Antibody Fv mutants against Cas2

The target was the CRISPR-associated endoribonuclease Cas2 from Chloroflexota.

Target sequence: MNCIVIYDITSTRIRSKIADLCMDYGMNRIQYSAFAGDLLRTHQEELIKRAAAKLGKHAGRIYLYCIGEREWHQRLEHISSGAPDLATQLPTPEARRPTPSS

Starting Fv, numbered sequentially along each chain: VH: QVQLVQSGAEVKKPGASVKVSCKASGYTFTSYFINWVRQAPGQGLEWMGWIDPRDGETNYAQKVQGRVTMTADTSTSTAYMDLRSLRSDDTAVYYCARDQDDYEKDIDIADVVWGQGTTVTVSS VL: DIVMTQTPLSLSVTPGQPASISCKSSQSLVYGNSSYMIYWYLQKPGQPPQLLIYEGSKRFSGVPDRFSGSGSGTDFTLKISRVEAEDVGIYYCMQEGENEDTFGQGTKVEIK

The predicted pose of the binder on its target:
Amino acid sequence: MNCIVIYDITSTRIRSKIADLCMDYGMNRIQYSAFAGDLLRTHQEELIKRAAAKLGKHAGRIYLYCIGEREWHQRLEHISSGAPDLATQLPTPEARRPTPSS
Amino acid sequence: QVQLVQSGAEVKKPGASVKVSCKASGYTFTSYFINWVRQAPGQGLEWMGWIDPRDGETNYAQKVQGRVTMTADTSTSTAYMDLRSLRSDDTAVYYCARDQDDYEKDIDIADVVWGQGTTVTVSS
Amino acid sequence: DIVMTQTPLSLSVTPGQPASISCKSSQSLVYGNSSYMIYWYLQKPGQPPQLLIYEGSKRFSGVPDRFSGSGSGTDFTLKISRVEAEDVGIYYCMQEGENEDTFGQGTKVEIK
Repeated sequence: MNCIVIYDITSTRIRSKIADLCMDYGMNRIQYSAFAGDLLRTHQEELIKRAAAKLGKHAGRIYLYCIGEREWHQRLEHISSGAPDLATQLPTPEARRPTPSS
Repeated sequence: QVQLVQSGAEVKKPGASVKVSCKASGYTFTSYFINWVRQAPGQGLEWMGWIDPRDGETNYAQKVQGRVTMTADTSTSTAYMDLRSLRSDDTAVYYCARDQDDYEKDIDIADVVWGQGTTVTVSS
Repeated sequence: DIVMTQTPLSLSVTPGQPASISCKSSQSLVYGNSSYMIYWYLQKPGQPPQLLIYEGSKRFSGVPDRFSGSGSGTDFTLKISRVEAEDVGIYYCMQEGENEDTFGQGTKVEIK
């Protein structure tokens, strides 16, 4: 199921932790605080619980929306030439991708 | 009274490792991130990374990625910074500092606290 | 990633005169419509750094009102309206980022 995770959190530290969490689930960043990916229901439930735990007592909002395949393909987009390049202004998956270590 | 007390000065040879400790008191250790910042002689401040003592999650500066490990022992309220494969340009004063972000959503930064610093000298 | 460039690197000030320190980021620090995550520190001789300004313009508790921070986008300024002897030291700007925190090179402030 195509999912979008959206959050509004003031803490830079907590945003870093939640972005890493979304990327660990194979999601891709689509906005400063928005990720998209294909998640099974059990992973959706696990993700939101882990994100809430990382949020702790910080004020913030975290939403996960499931989007049907038809509705996903019907999405409309506009990206201007001046839009920020999310790969250069925010954490990149390659630079922050965890590697197993023992 | 909020306090961060660091371990004493270290003299090391190139290729060795150093582990600096930072003992916290006067607050709930697991509620605040700990930053590590270093300063080479006559140079500016350089951020090395942070650790979240609650879950052990870390984020390291790219310059030290692969050589640094930050840990926290909640039973002793002590943070550690372990820097490996030391080079002469790692000679610096190493500070721990409590971050303003906390799980209590308390943005009162009146409690921003730095350790006294730990001098690490790397020489052949 | 983000480079913070301070100017000047050294400043010699007559007591009672104003001082101004500039800090420029290599990228915009605007994150949506949120406050800027930029901080100003003073390091007095032989001491750890101490916080002066957080979130671009907010004075830390106990910091005199002669210190003010301003700016937006890529350009940030710390102003001292009347420099006193106790203000001697090295001033650093810092940005708090999701990838890394980054300090400027520092500005040494001395009394003439």

Every statement about binding was drawn from computed structures, and nothing was tested experimentally.

1. The swaps VH R54Y and VL E98Q were expected to reduce affinity sharply relative to the starting Fv, which remained the parent. In the parent, VL E98 of CDR-L3 formed salt bridges with target R15 and R29 and a backbone hydrogen bond with target S16, while VH R54 of CDR-H2 lay near the like charge of target K17. The mutant could not be placed reliably on Cas2. Glutamine has the shape of glutamate without its charge, so losing the salt bridges may have outweighed any relief of repulsion, although the tyrosine could also have been at fault.

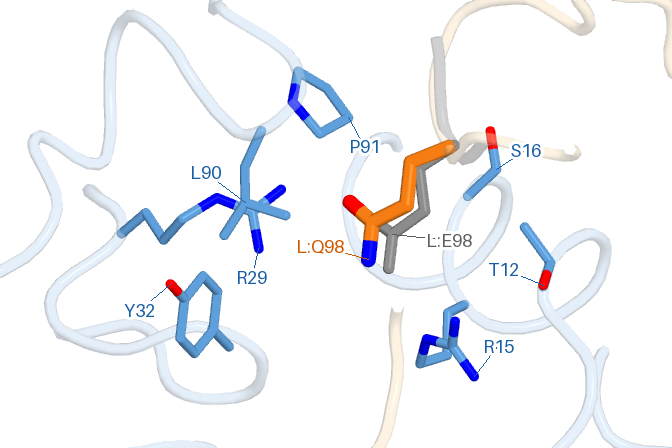
VL E98Q near target R15, S16 and R29, with the mutant laid onto the parent's pose; in all close-ups the old side chain is gray, the new one orange and the target's residues blue. The close-ups each come from a single predicted structure, whose polar contacts are dashed; the discussion ignores those that don't recur across predictions.

2. VH F33D with VL N99Q was expected to lower affinity. VH F33 in CDR-H1 had packed against target R13, I14 and K17. Aspartate formed salt bridges with the two basic residues instead, but the pose shifted, and target K17 lost its salt bridge with VH D55 and its packing with VH E57. VL Q99 gave up a faint contact with target P91. Arginine and lysine have long aliphatic stems, and covering these with a ring may have been worth more than another charge pair.

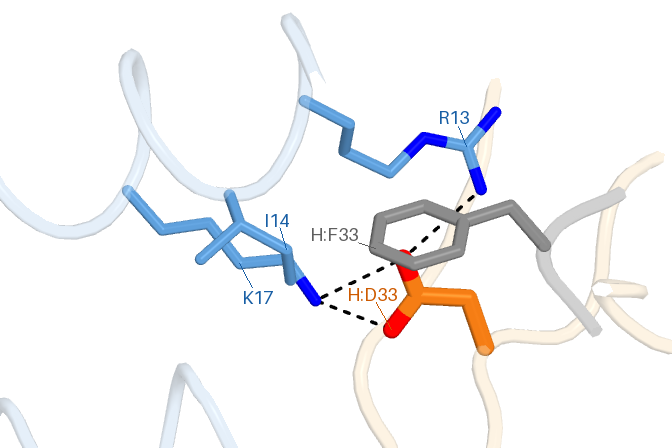
VH F33D beside target R13, I14 and K17.

3. A large drop in affinity was predicted for VH W50T with VH K105V. VH W50 in CDR-H2 had rested against target R13 and K17, whereas VH K105 in CDR-H3 had no lasting contact. No dependable pose emerged. Threonine is far too small to replace an indole, which made that swap the likelier cause, though an effect of valine on the loop was not excluded.

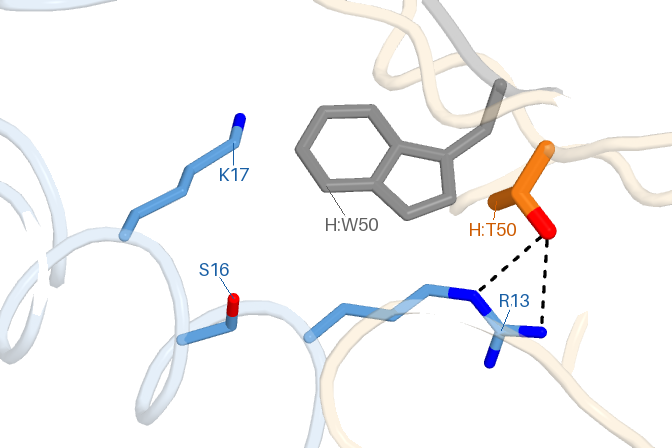
VH W50T with target R13, S16 and K17.

4. The mutant carrying VH D101N and VL G97D was expected to have reduced affinity. VH D101 had only grazed target H58, and asparagine made no persistent contact. VL G97 had brushed target T12 and R13, while aspartate brushed only T12. The pose shifted, but such small contact changes did not explain the loss. Replacing a glycine may have restricted the CDR-L3 backbone.

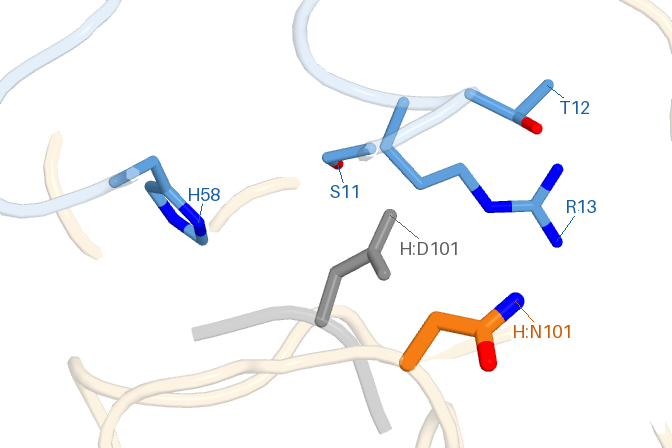
VH D101N with target S11, T12, R13 and H58.

5. Pairing VH W50F with VL G97D was expected to cut affinity severely. The model no longer settled on a trustworthy pose. Phenylalanine is aromatic, but offers target R13 and K17 a smaller face than tryptophan and is a weaker partner for cations. Since VL G97D had accompanied a milder loss in mutant 4, the smaller ring was the stronger suspect, though neither swap was tried alone.

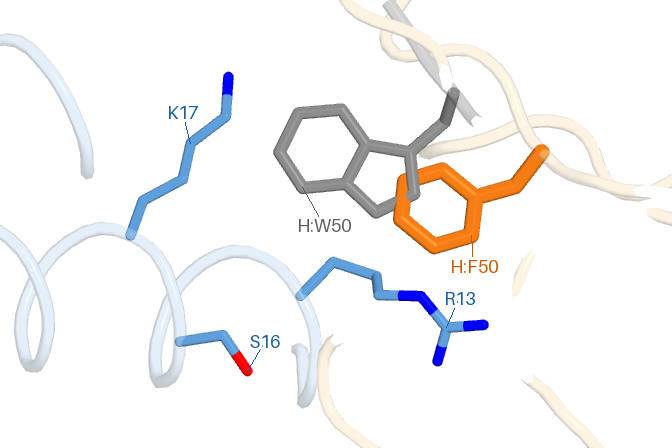
VH W50F with target R13, S16 and K17.

6. Affinity was expected to fall with VH D102L and VH Y103L, neighbors in CDR-H3. VH L103 packed against target K57 and H58, which the tyrosine had scarcely reached, but VH L102 lost the backbone hydrogen bond between the aspartate residue and target H58. The added packing apparently did not make up for the loss of polar groups beside this basic target loop.

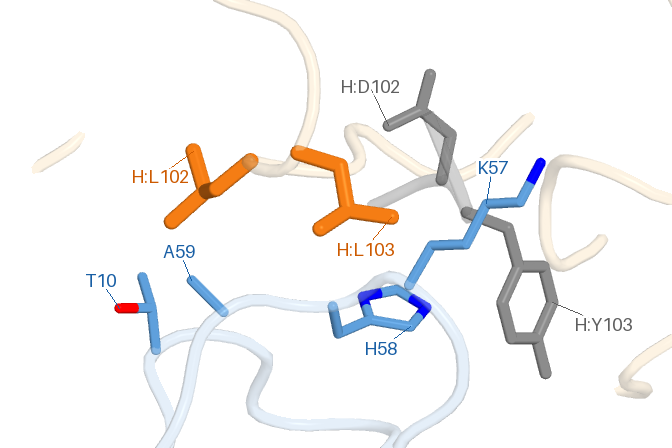
VH Y103L and D102L near target K57 and H58, with the parent laid onto the mutant's pose.

7. VH E57D with VH K105P was expected to enhance affinity, and this mutant became the parent. In CDR-H2, VH E57 had formed salt bridges with target K17 and K54 but also approached the acidic target D20. The shorter aspartate kept both bridges and the packing on K17 without that repulsive approach. VH residue 105 had no stable contact before or after, although proline may have stiffened CDR-H3, so the credit could not be divided. The gain came even though VL Y31 stopped packing on target Y32 and VL E96 lost its hydrogen bond to target T12.

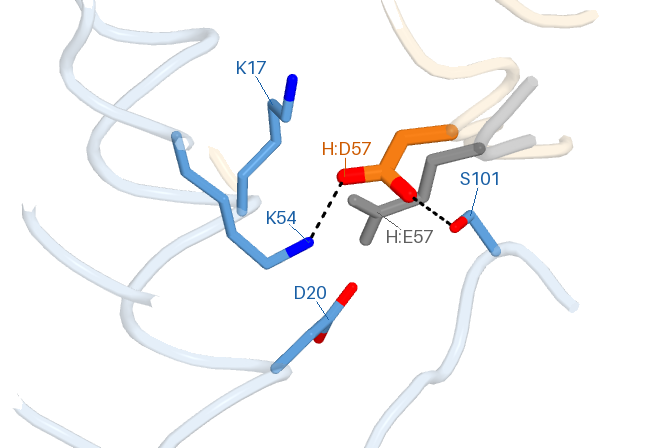
VH E57D with target K17, D20 and K54.

8. A gain in affinity was predicted for VL M37K with VL N99K, and both swaps were carried into the next parent. VL residue 37 in CDR-L1 only skimmed target T10 and T12 in either form. In CDR-L3, VL N99 had by then been hydrogen-bonded to the backbone of target Q89; lysine bonded instead to the backbone of target A87 and packed on Q89 and L90. VL I2, Q27 and S28 also gained contacts with target T88 or Q89, while VL E96 lost its salt bridge with target R13. The long lysine at 99 plausibly helped hold this C-terminal stretch against VL, though its contribution was not isolated.

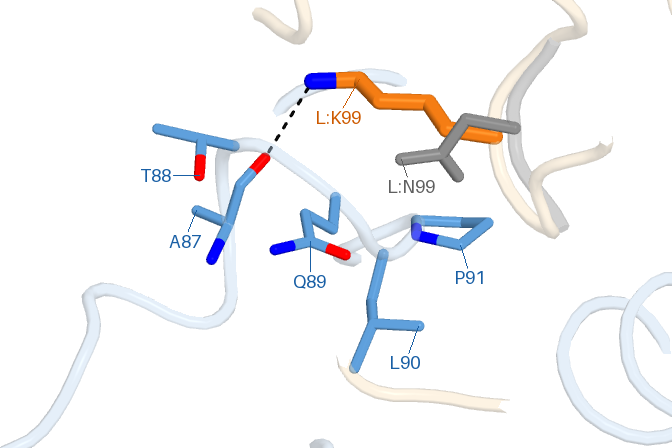
VL N99K along target A87, T88, Q89, L90 and P91.

9. VL E96L and VL K99P together were expected to diminish affinity. Leucine still packed on target T12 and R13 but could not make the hydrogen bond to T12 that glutamate made in this parent. Proline, which has no hydrogen-bond donor, lost the bond to target A87 and hardly reached Q89. The pose shifted, and VL I2, VL Q27 and VH Y103 lost packing contacts. Either missing hydrogen bond could have contributed.

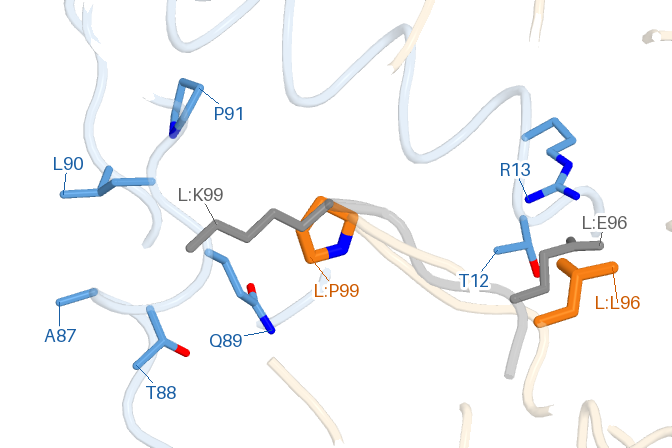
VL K99P and E96L with target T12, R13 and A87 through P91.

10. The CDR-L1 swaps VL V30I and VL K37Q were expected to leave affinity essentially unchanged, and the parent was kept. Isoleucine lost a marginal contact with target Y32, and glutamine retained only a light touch on target T12. VL E96 regained its salt bridge with target R13, while VL Q27 stopped packing on target T88. Both swapped positions seemed peripheral, and the tolerance of glutamine suggested that the gain in mutant 8 owed little to a charge at 37.

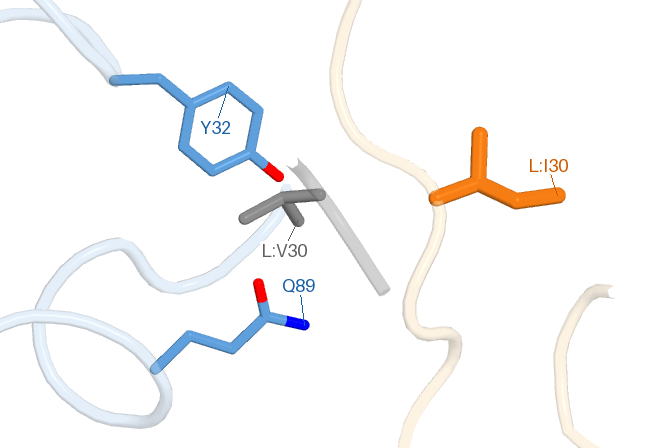
VL V30I near target Y32 and Q89.

11. Lower affinity was expected from VH D55S with VL S28T. The parent's VH D55 formed a salt bridge with target K17, and VL S28 made a backbone hydrogen bond with target Q89. Both were lost as the Fv took a different pose, with VH S55 loosely near target S16, D20, M23 and R29. A neutral serine probably anchored CDR-H2 less well, though the branched threonine may also have mattered.

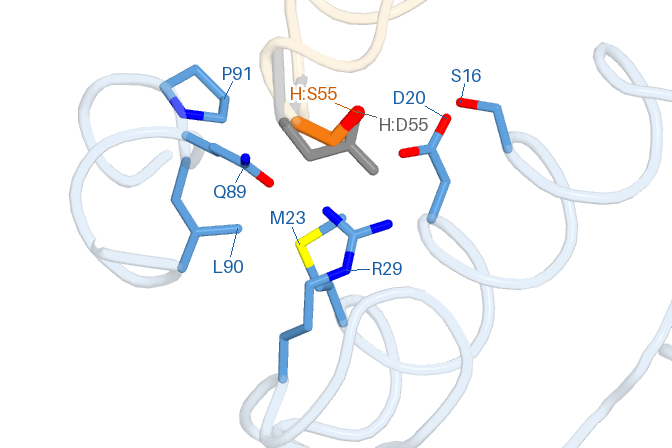
VH D55S with target S16, D20, M23 and R29, with the parent laid onto the mutant's pose.

12. VH W50N with VH E104N was expected to reduce affinity greatly. VH N50 only grazed target R13, where tryptophan had packed on both R13 and K17. VH E104 had paired with target K57 in the starting Fv, but had no regular contact in this parent, nor did its replacement. The pose shifted, VL K99 found a salt bridge with target D20, and the contacts of VL I2, Q27 and S28 with target T88 and Q89 disappeared. The missing indole again offered the simplest explanation.

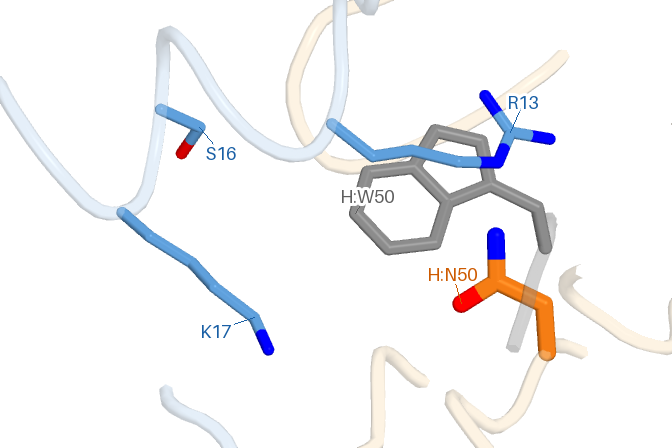
VH W50N with target R13, S16 and K17.

13. No appreciable change in affinity was predicted for VH Y103F with VL V30S, so the parent stood. Phenylalanine packed on target K57 and H58 just as tyrosine did in this parent, suggesting that the hydroxyl was dispensable. Serine, like valine, made only glancing contact with target Y32.

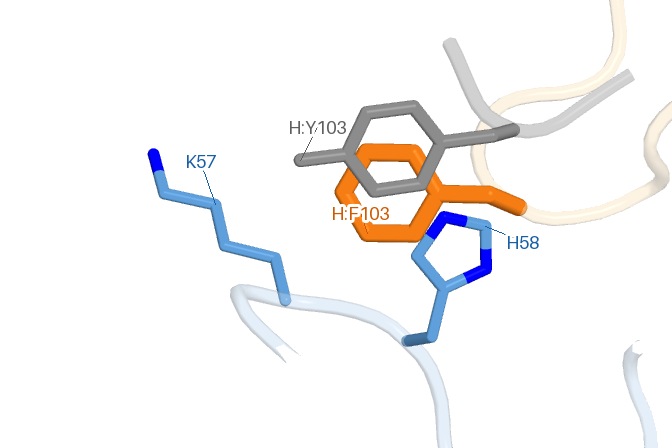
VH Y103F against target K57 and H58.

14. The combination of VH W50Q and VL E98N was expected to bring a steep fall in affinity. It removed both the indole that lay against target R13 and K17 and the carboxylate that bridged target R15 and R29, and no credible pose was found. Neutral amides could presumably supply neither the broad surface nor the charge, but the two effects could not be separated.

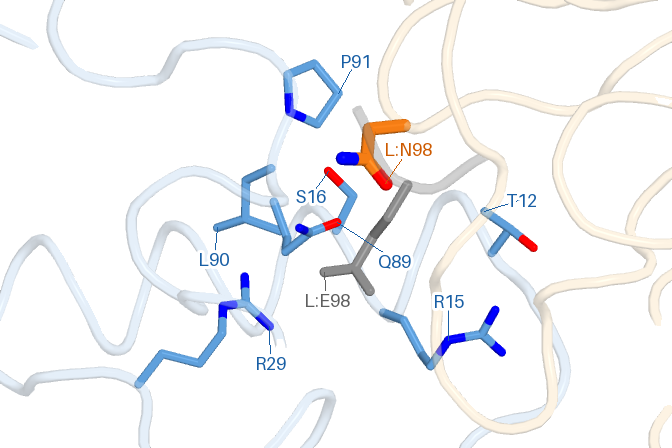
VL E98N with target R15, S16, R29 and L90.

15. With VH N35L and VH D55S, affinity was expected to drop heavily. VH N35 in CDR-H1 had hydrogen-bonded to target R13, which leucine merely brushed. VH S55 again lacked the salt bridge to target K17, and the Fv adopted another pose. The loss exceeded that of mutant 11, which shared VH D55S, suggesting that the guanidinium of target R13 needed a polar partner at VH 35.

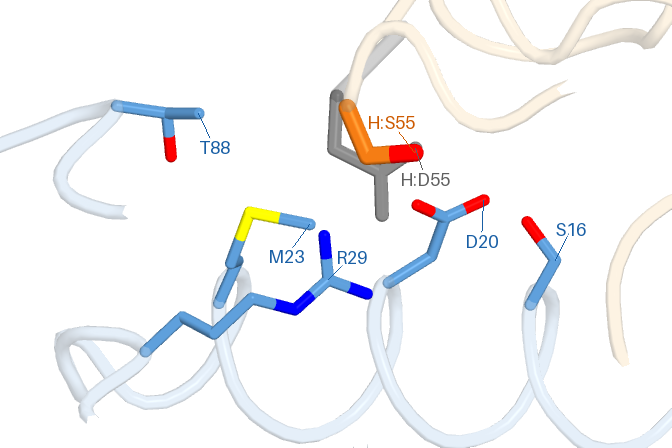
VH D55S with target S16, D20, M23 and R29, with the parent laid onto the mutant's pose.

The best design was mutant 8, carrying VH E57D, VH K105P, VL M37K and VL N99K. Its interface was modelled with confidence, and it was expected to have much higher affinity than the starting Fv.

Final Fv: VH: QVQLVQSGAEVKKPGASVKVSCKASGYTFTSYFINWVRQAPGQGLEWMGWIDPRDGDTNYAQKVQGRVTMTADTSTSTAYMDLRSLRSDDTAVYYCARDQDDYEPDIDIADVVWGQGTTVTVSS VL: DIVMTQTPLSLSVTPGQPASISCKSSQSLVYGNSSYKIYWYLQKPGQPPQLLIYEGSKRFSGVPDRFSGSGSGTDFTLKISRVEAEDVGIYYCMQEGEKEDTFGQGTKVEIK

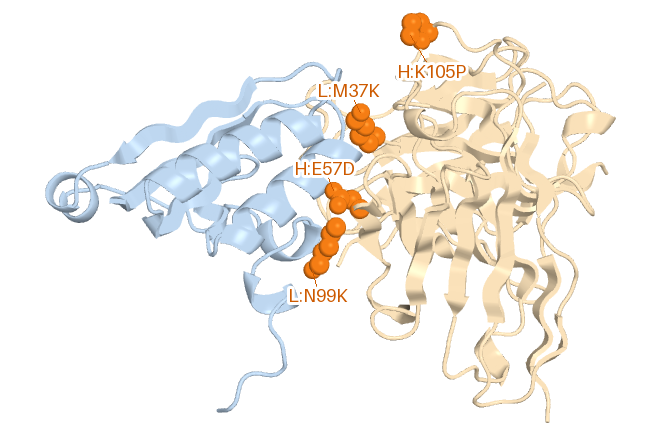
The whole final complex, with the target pale blue, the Fv pale orange and side chains that differ from the start as orange spheres.

The predictions favored an Fv that met the basic helix of Cas2 with both rings and carboxylates. VH F33 and W50 packed on target R13 and K17, and every mutant lacking the tryptophan fared much worse. Target R13 was further held by polar VH N35 and acidic VH D99 and VL D101. Target K17 was paired with VH D52, D55 and D57, the last short enough to avoid target D20, while VL E98 bridged target R15 and R29.

Around this core, the models favored a hydrogen-bonding VL E96 at target T12, VL Y31 against target Y32 and S33, and a long donor side chain at VL 99, which joined VL Q27 and S28 in holding target A87 through L90. VH 103 accepted either tyrosine or phenylalanine, and VL 30 and 37 tolerated the swaps tried. Although swaps always came in pairs, the predictions argued against shrinking the central aromatics, neutralizing VH D55 or VL E98, replacing VL G97 with aspartate, or putting nonpolar residues in place of the hydrogen-bond partners.